The target is the divalent-cation tolerance protein CutA: MPDRPVLIMVTTGGRDDAERLGEALVVERLAACCSVVPSVHSFYYWDGQLKREHEALLLVKTVESRSEAVQEYVRSHHDYELPEILQIAVEGGSPAYLKWLEDQVSQRMR

The starting antibody Fv, numbered sequentially along each chain (H: marks heavy-chain residues, L: light-chain residues, and target residues have no prefix): VH: QVQLVQSGAEVKKPGASVKVSCKASGYNANTLIIHWVRQAPGQGLEYMGWILRSNGWTNYAQKFQGRVTMTRDTSISTVYMEVRRLRSDDTAVYYCATISLDIDVWGQGTLVTVSS VL: DIVMTQSPSSLSASVGDRVTITCRASQNVLDLLHWYQHEPGKAPKLLIYAADNLEGGVTSRFSGSGSGTDFTLTISTLQPEDFATYYCLQNLSFPNTFGGGTKVDIK

Folding the sequences together gives this model.
Amino acid sequence: MPDRPVLIMVTTGGRDDAERLGEALVVERLAACCSVVPSVHSFYYWDGQLKREHEALLLVKTVESRSEAVQEYVRSHHDYELPEILQIAVEGGSPAYLKWLEDQVSQRMR
Amino acid sequence: QVQLVQSGAEVKKPGASVKVSCKASGYNANTLIIHWVRQAPGQGLEYMGWILRSNGWTNYAQKFQGRVTMTRDTSISTVYMEVRRLRSDDTAVYYCATISLDIDVWGQGTLVTVSS
Amino acid sequence: DIVMTQSPSSLSASVGDRVTITCRASQNVLDLLHWYQHEPGKAPKLLIYAADNLEGGVTSRFSGSGSGTDFTLTISTLQPEDFATYYCLQNLSFPNTFGGGTKVDIK
Repeated sequence: MPDRPVLIMVTTGGRDDAERLGEALVVERLAACCSVVPSVHSFYYWDGQLKREHEALLLVKTVESRSEAVQEYVRSHHDYELPEILQIAVEGGSPAYLKWLEDQVSQRMR
Repeated sequence: QVQLVQSGAEVKKPGASVKVSCKASGYNANTLIIHWVRQAPGQGLEYMGWILRSNGWTNYAQKFQGRVTMTRDTSISTVYMEVRRLRSDDTAVYYCATISLDIDVWGQGTLVTVSS
Repeated sequence: DIVMTQSPSSLSASVGDRVTITCRASQNVLDLLHWYQHEPGKAPKLLIYAADNLEGGVTSRFSGSGSGTDFTLTISTLQPEDFATYYCLQNLSFPNTFGGGTKVDIK
């Protein structure tokens, strides 16, 4: 059964954190690719106060069977009270790219 | 294939520090995460932390936070693990290893003896 | 930290015996559980990765099973060279953690 592609969005406190985490995820073969949006502006209420944060966005491209591992990896390497991690199902894409993506995170042959 | 070669055995006094090297060779060693694990006499394996060689990012197990520093020198494909303020219970064989689903390779181990 | 509890801590068995070693994680580690063989004076040697995958070059007498929190390493027919201590390792959640080890003595 093909492993469904997913996109995991992680908000980090800054570009350096996103880059370090993204590279680690790829080296560990938990992600096929990580892309960093180095500057995003976030607005939300926390403890009754409007927060205005300058953050970074890490986009983790992987498959559904690795998603739980990615999320735990991110959680255990961050000290945030509430890790900003969202999973998005990938409904489709170019077939060659989706196959490449699955191949990068498949169980390696030894 | 990746090969990890560690520096030789060391004898230190309590209060001193020790710096163990781990030289990586073979396939694209600059992108590997290097883990450090130790085993004290009569004890099991104890995980210490890791360094990502490409960018120097480190994570230390809580027991070692503040006493252990891992660094790298990419020009010679080497990582270092330093333990400061040594105690007799730091006597152990220290290993560097890749520990990954992709590549699992271990150094030969470095005996560090802390005695007064 | 995820605590990995191995049992038994030691055992004695005869050549030819089937040996079973268990590892229980304090939290779900998915399939990111690995088994190592460790002989004194040598580096640990990976036997089984990701719960049930035999590492290349490792004899098929070794097999692994389990997922989540309960894992088993099996040696189907114990040989004299299998005298060693065996460790499980989880690498899902930092810090990585080893089990306490199982020492296998040959009778």

All structures and binding effects described here are computed predictions rather than measurements.

## Variant 1: H:Asp102Phe

Once H:Asp102Phe is made in CDR-H3, the predicted interaction with the target is strengthened. The aspartate only grazes Arg29 and Arg110, whereas phenylalanine lies against Arg29, Gln107, Arg108 and Met109 and forms a backbone-to-backbone hydrogen bond with Met109. These long side chains offer nonpolar surface that probably suits a ring better than a short acid.

H:Val2 and H:Tyr27 also gain contact with Met109, and H:Leu101 with Arg66, although the salt bridge from L:Glu55 to Arg110 is lost. This variant becomes the working design.

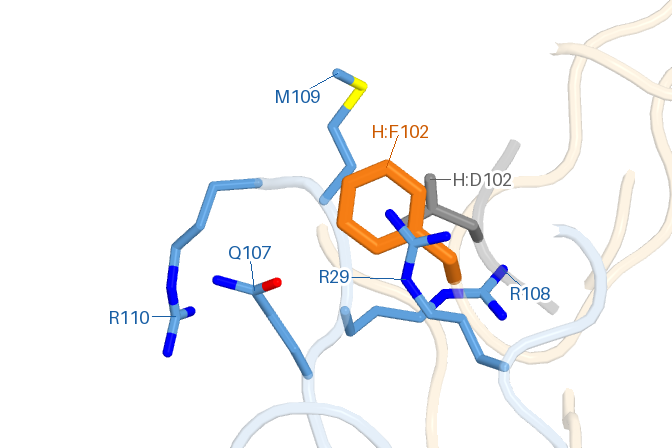
H:Asp102Phe, with the old side chain in gray, the new one in orange, and target residues Arg29, Gln107, Arg108, Met109 and Arg110 in blue. In every panel, a dashed line is a polar contact in that particular model; the description keeps to bonds found in a majority of the models.

## Variant 2: H:Leu32Pro + L:Tyr49Lys + L:Phe94Trp

The effect of H:Leu32Pro + L:Tyr49Lys + L:Phe94Trp on predicted binding is strongly negative. The proline makes fuller contact with Val27, and the tryptophan keeps phenylalanine's contacts with Ser76 and His77. The lysine, however, gives up the framework tyrosine's packing against Arg108, and heavy-chain contacts with Met109 and Ala24 disappear. A positive charge near Arg108 is a plausible liability, but the edits cannot be judged separately. None is kept.

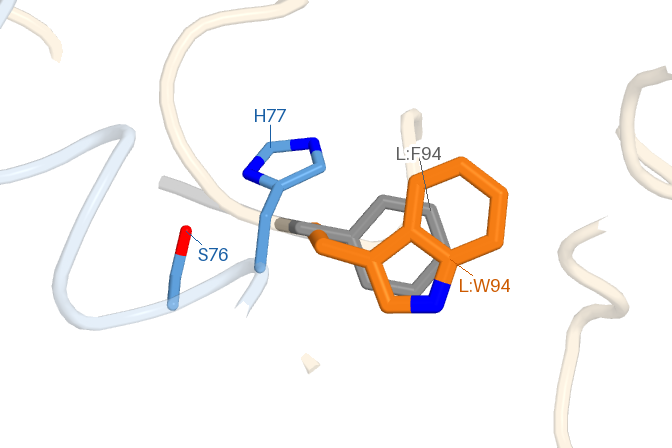
L:Phe94Trp beside target residues Ser76 and His77.

## Variant 3: H:Tyr27Leu + H:Leu52Arg + H:Asn59Asp

H:Tyr27Leu + H:Leu52Arg + H:Asn59Asp is predicted to be highly unfavorable for binding. In the working design, H:Tyr27 rests on Met109, H:Leu52 covers Glu23 and Ala24, and H:Asn59 brushes His77. The variant cannot be placed reliably on the target, so there are no new contacts to explain the result, and it is set aside.

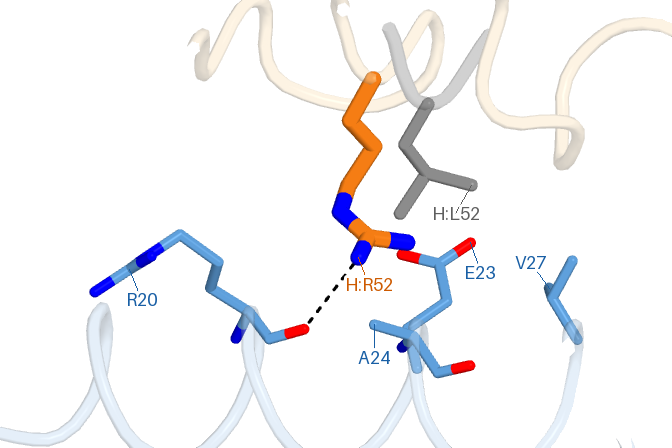
H:Leu52Arg with target residues Arg20, Glu23, Ala24 and Val27.

## Variant 4: H:Leu52Ile

Once H:Leu52Ile is made, the modelled interaction is severely undermined. Leucine at this CDR-H2 position lies across Glu23 and Ala24 on a target helix, while isoleucine retains only Ala24. The two are isomers, but isoleucine branches closer to the backbone, which suggests that this site depends on shape as well as hydrophobicity. Leucine stays.

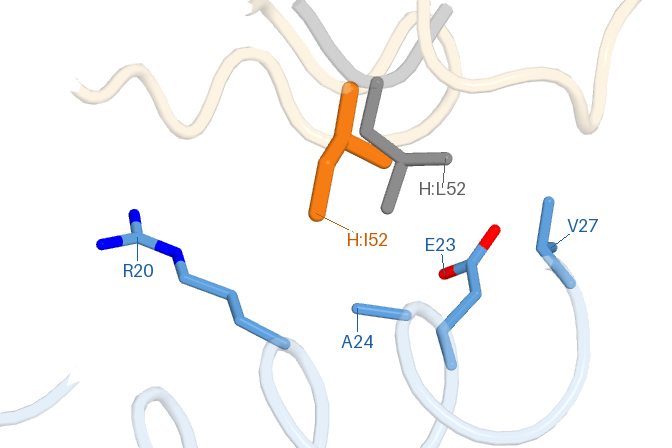
H:Leu52Ile with target residues Arg20, Glu23, Ala24 and Val27.

## Variant 5: L:Leu30Ile + L:Leu92Val

The effect of L:Leu30Ile + L:Leu92Val on computed binding is positive. In CDR-L1, isoleucine keeps leucine's contact with Glu68 but lets go of Ala69. In CDR-L3, valine meets Ala69 and Glu72 as leucine does. Elsewhere, H:Leu101 gains Arg29 and H:Val2 loses Met109.

The contacts alone do not explain the gain. Less flexible, beta-branched side chains may sit better against this helix, though either edit could be responsible. Both enter the working design.

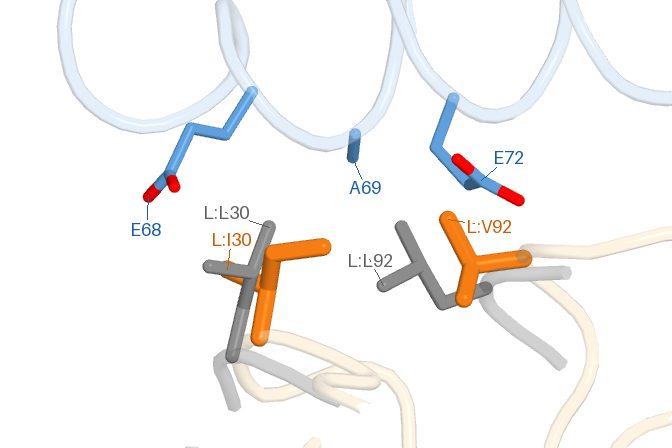
L:Leu30Ile + L:Leu92Val beside target residues Glu68, Ala69 and Glu72.

## Variant 6: H:Ser54Thr

H:Ser54Thr has essentially no effect on predicted binding. Serine and threonine both carry a hydroxyl, and both hydrogen-bond to Glu23 from CDR-H2. The extra methyl group appears to be tolerated without adding anything, so the working design keeps serine.

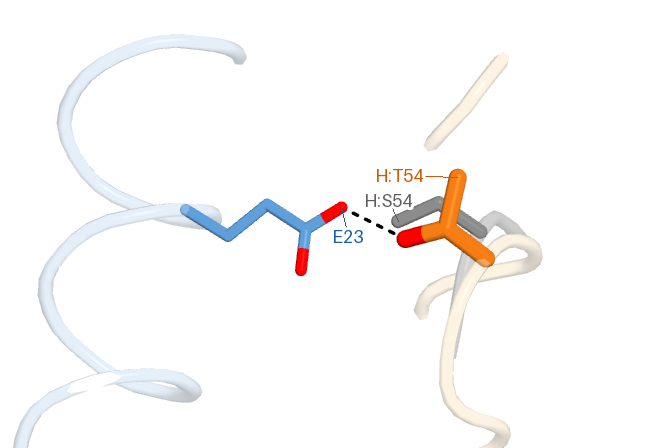
H:Ser54Thr beside target residue Glu23.

## Variant 7: H:Ser100Arg + L:Gly56Thr + L:Phe94Met

Once H:Ser100Arg + L:Gly56Thr + L:Phe94Met is introduced, the predicted interaction is greatly weakened. Arginine keeps serine's packing against Glu28 and adds a salt bridge and a hydrogen bond to it. Threonine loses glycine's faint contact with Arg110, while methionine preserves the contacts with Ser76 and His77.

Both H:Arg100 and H:Leu101 now lack the backbone hydrogen bonds to Arg108, and H:Phe102 loses Gln107. Disturbing CDR-H3 may cost more than the new charge pair returns, although no edit is isolated here. All three are dropped.

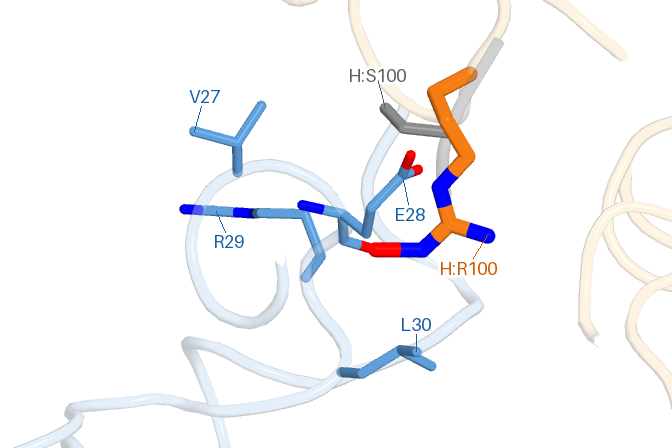
H:Ser100Arg with target residues Val27, Glu28, Arg29 and Leu30.

## Variant 8: H:Thr31Ile

The effect of H:Thr31Ile on modelled binding is negative. The CDR-H1 threonine only skims Val27, and isoleucine makes no lasting contact with the target. H:Ser100 also loses its packing against Glu28, so the cost may be indirect, through a shift in neighboring loops. Threonine is retained.

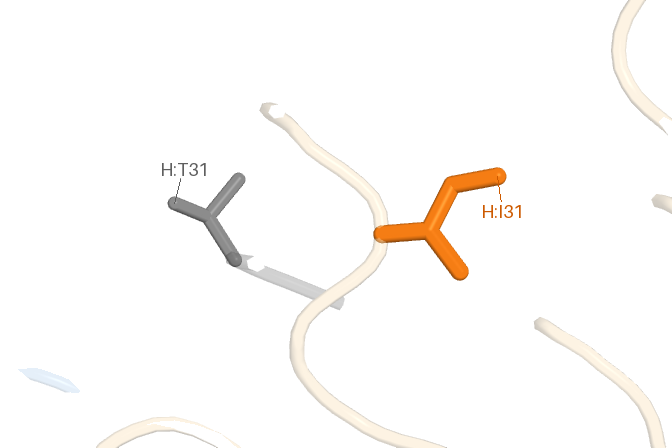
H:Thr31Ile, with the old binder laid onto the new pose and no target residue close enough to draw.

## Variant 9: H:Leu101Arg

H:Leu101Arg is computed to be highly unfavorable for binding. The CDR-H3 leucine nestles against Arg29 and Arg66. Arginine keeps the backbone hydrogen bond to Arg108 and adds hydrogen bonds to the backbones of Arg29 and Val105, but it gives up that packing and brings a positive charge close to Arg66.

Repulsion and lost packing probably outweigh the gains, which include a salt bridge from L:Asp31 to Arg66. The working design is unchanged.

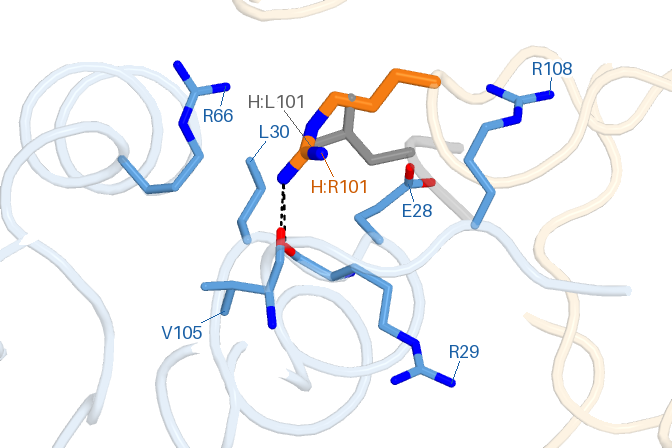
H:Leu101Arg among target residues Glu28, Arg29, Leu30, Arg66, Val105 and Arg108.

## Variant 10: L:Tyr49Phe

Once L:Tyr49Phe is made, the predicted interaction is preserved at about the level of the working design. Either ring lies against Arg108, suggesting that the aromatic surface matters more than tyrosine's hydroxyl. An added contact between L:Leu32 and Ala69 brings no evident benefit, and tyrosine stays.

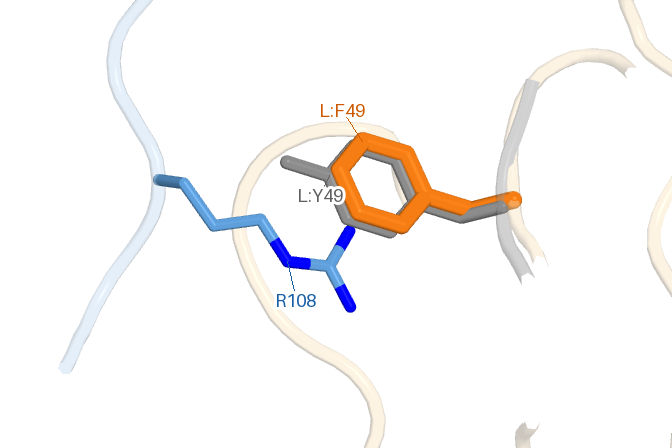
L:Tyr49Phe beside target residue Arg108.

## Variant 11: H:Leu52Lys + H:Asn59Ser + H:Leu101Trp

The effect of H:Leu52Lys + H:Asn59Ser + H:Leu101Trp on predicted binding is strongly negative. Along with a peripheral asparagine near His77, it replaces two leucines that pack against the target, one at Glu23 and Ala24, the other at Arg29 and Arg66. No dependable model of the complex emerges, so the cause is uncertain, though both leucines are also sensitive to single edits. The variant is discarded.

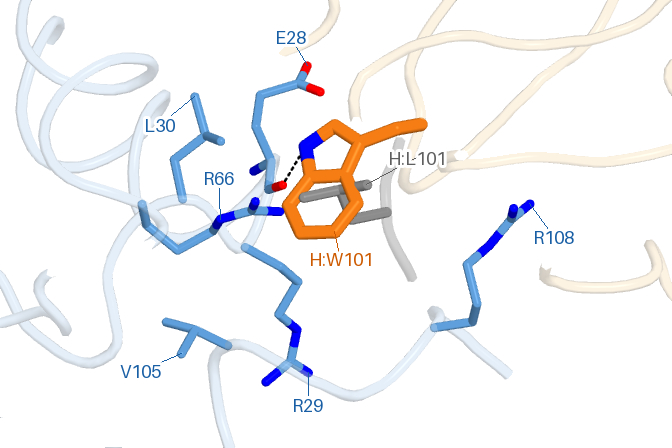
H:Leu101Trp with target residues Glu28, Arg29, Leu30, Arg66, Val105 and Arg108.

## Variant 12: H:Ile33Val + L:Val92Ser

H:Ile33Val + L:Val92Ser is expected to be very unfavorable for binding. In CDR-H1, isoleucine spans Ala24, Val27 and Glu28, whereas valine reaches only Glu28. In CDR-L3, serine trades packing against Ala69 and Glu72 for glancing contacts with Glu72, Tyr73 and Ser76. CDR-H3 also loses some packing against Glu28 and Arg29.

Both edits remove nonpolar surface facing the target's helices, a likely reason for the decline, though their shares are unknown. Neither is kept.

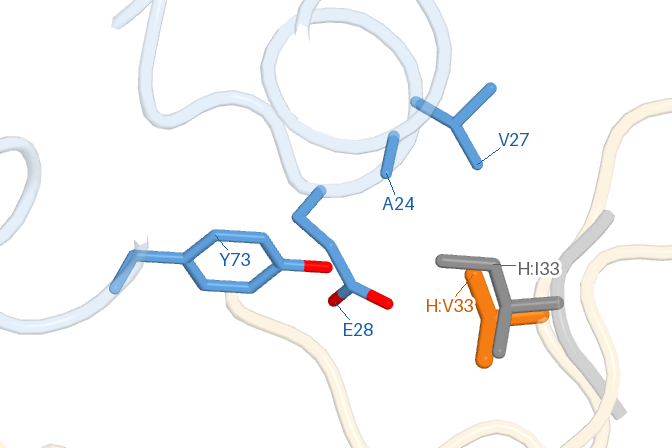
H:Ile33Val with target residues Ala24, Val27, Glu28 and Tyr73.

## Variant 13: H:Leu52Tyr

Once H:Leu52Tyr is made, the computed interaction is undermined. Tyrosine hydrogen-bonds to Glu23 and lies against Glu23 and Val27, but it loses leucine's contact with Ala24, and H:Asn55 loses its own hydrogen bond to Glu23. Taken with the isoleucine result, this suggests that leucine's advantage lies in covering Glu23 and Ala24 together. It remains in the working design.

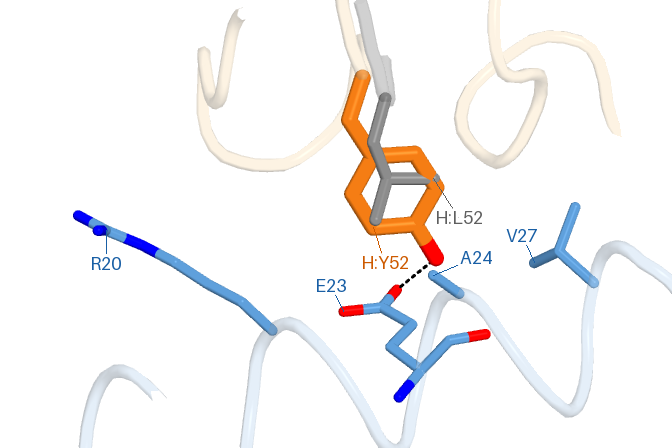
H:Leu52Tyr with target residues Arg20, Glu23, Ala24 and Val27.

## Variant 14: H:Trp50Gln + H:Arg53Val + L:Phe94Val

The effect of H:Trp50Gln + H:Arg53Val + L:Phe94Val on predicted binding is positive. Glutamine gives up tryptophan's packing against His77 and only brushes Tyr73, while neither H:Arg53 nor H:Val53 steadily touches the target. L:Val94 keeps the backbone hydrogen bond to Ser76 and the contact with His77, but no longer packs against Ser76. L:Ile30 gains Ala69, and H:Asn55 loses its hydrogen bond to Glu23.

These contacts offer no clear explanation. Removing two bulky rings near His77 may let the surfaces settle together, but no single edit can take the credit. All three join the working design.

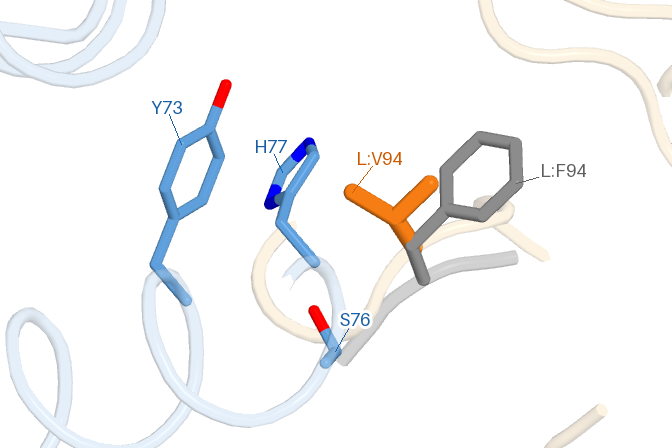
L:Phe94Val with target residues Tyr73, Ser76 and His77.

## Variant 15: L:Ile30Lys

L:Ile30Lys is predicted to be highly unfavorable for binding. Isoleucine sits against Glu68 and Ala69, whereas lysine merely grazes Ser65 and Glu68 and forms no salt bridge with the glutamate. Compact nonpolar packing seems to be worth more here than a flexible opposite charge. L:Asp31 does pair with Arg66, as in variants 7 and 9, again without offsetting the loss. Isoleucine stays.

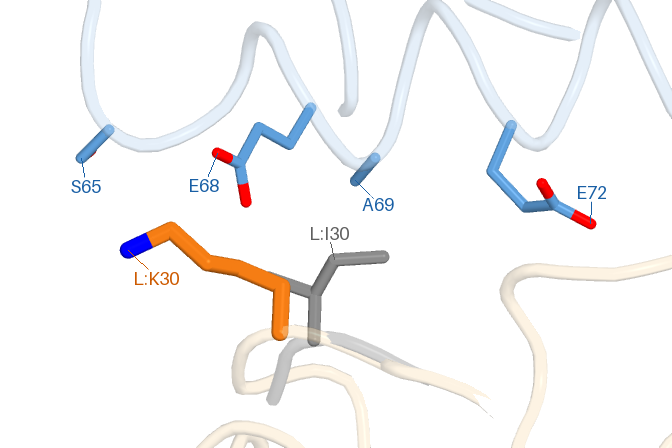
L:Ile30Lys with target residues Ser65, Glu68, Ala69 and Glu72.

## Variant 16: H:Asn55Pro

Once H:Asn55Pro is made, the modelled interaction remains much as in the working design. Having lost its hydrogen bond in variant 14, this CDR-H2 asparagine only skims Arg20 and Glu23, and proline likewise skims Glu23. There is apparently little contact left to lose, and the edit is not carried forward.

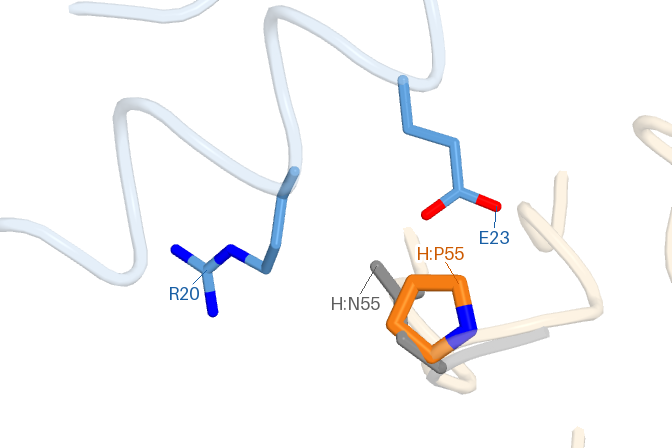
H:Asn55Pro beside target residues Arg20 and Glu23.

## What the predictions favor against CutA

The best design is variant 14, which carries H:Trp50Gln + H:Arg53Val + H:Asp102Phe + L:Leu30Ile + L:Leu92Val + L:Phe94Val. It is predicted to bind far better than the starting Fv, and its interface is modelled with confidence.

Its sequence is: VH: QVQLVQSGAEVKKPGASVKVSCKASGYNANTLIIHWVRQAPGQGLEYMGQILVSNGWTNYAQKFQGRVTMTRDTSISTVYMEVRRLRSDDTAVYYCATISLFIDVWGQGTLVTVSS VL: DIVMTQSPSSLSASVGDRVTITCRASQNVIDLLHWYQHEPGKAPKLLIYAADNLEGGVTSRFSGSGSGTDFTLTISTLQPEDFATYYCLQNVSVPNTFGGGTKVDIK

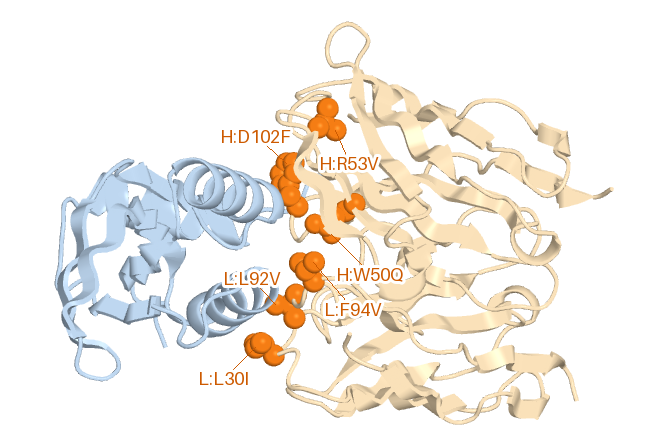
The whole final complex, with the target in pale blue, the binder in pale orange and the side chains that differ from the start as orange spheres.

The predictions favor a hydrophobic CDR-H3 against the target's arginine-rich patch: leucine at H:101 for Arg29 and Arg66, phenylalanine at H:102 for Arg29 and Gln107 through Met109, and H:Ile103 for Met109. Backbone hydrogen bonds from H:Ser100, H:Leu101 and H:Phe102 secure the loop, while an aromatic ring at L:49 and a salt bridge from L:Glu55 engage Arg108.

Along the helix from Arg20 to Glu28, they favor closely fitted nonpolar side chains, namely H:Ile33, H:Trp57 and especially H:Leu52, with a hydroxyl at H:54 for Glu23. Along the helix from Glu68 to His77, the favored design uses the compact, branched L:Ile30, L:Val92 and L:Val94, supported by hydrogen bonds from L:Asn28 to Glu68 and from L:Ser93 to Glu72.

The predictions argue against replacing H:Leu52, placing a positive charge at H:101 or L:30, or trimming H:Ile33 and L:Val92 together. Although this surface is rich in charged residues, trading existing packing for a new hydrogen bond or salt bridge repeatedly weakens predicted binding.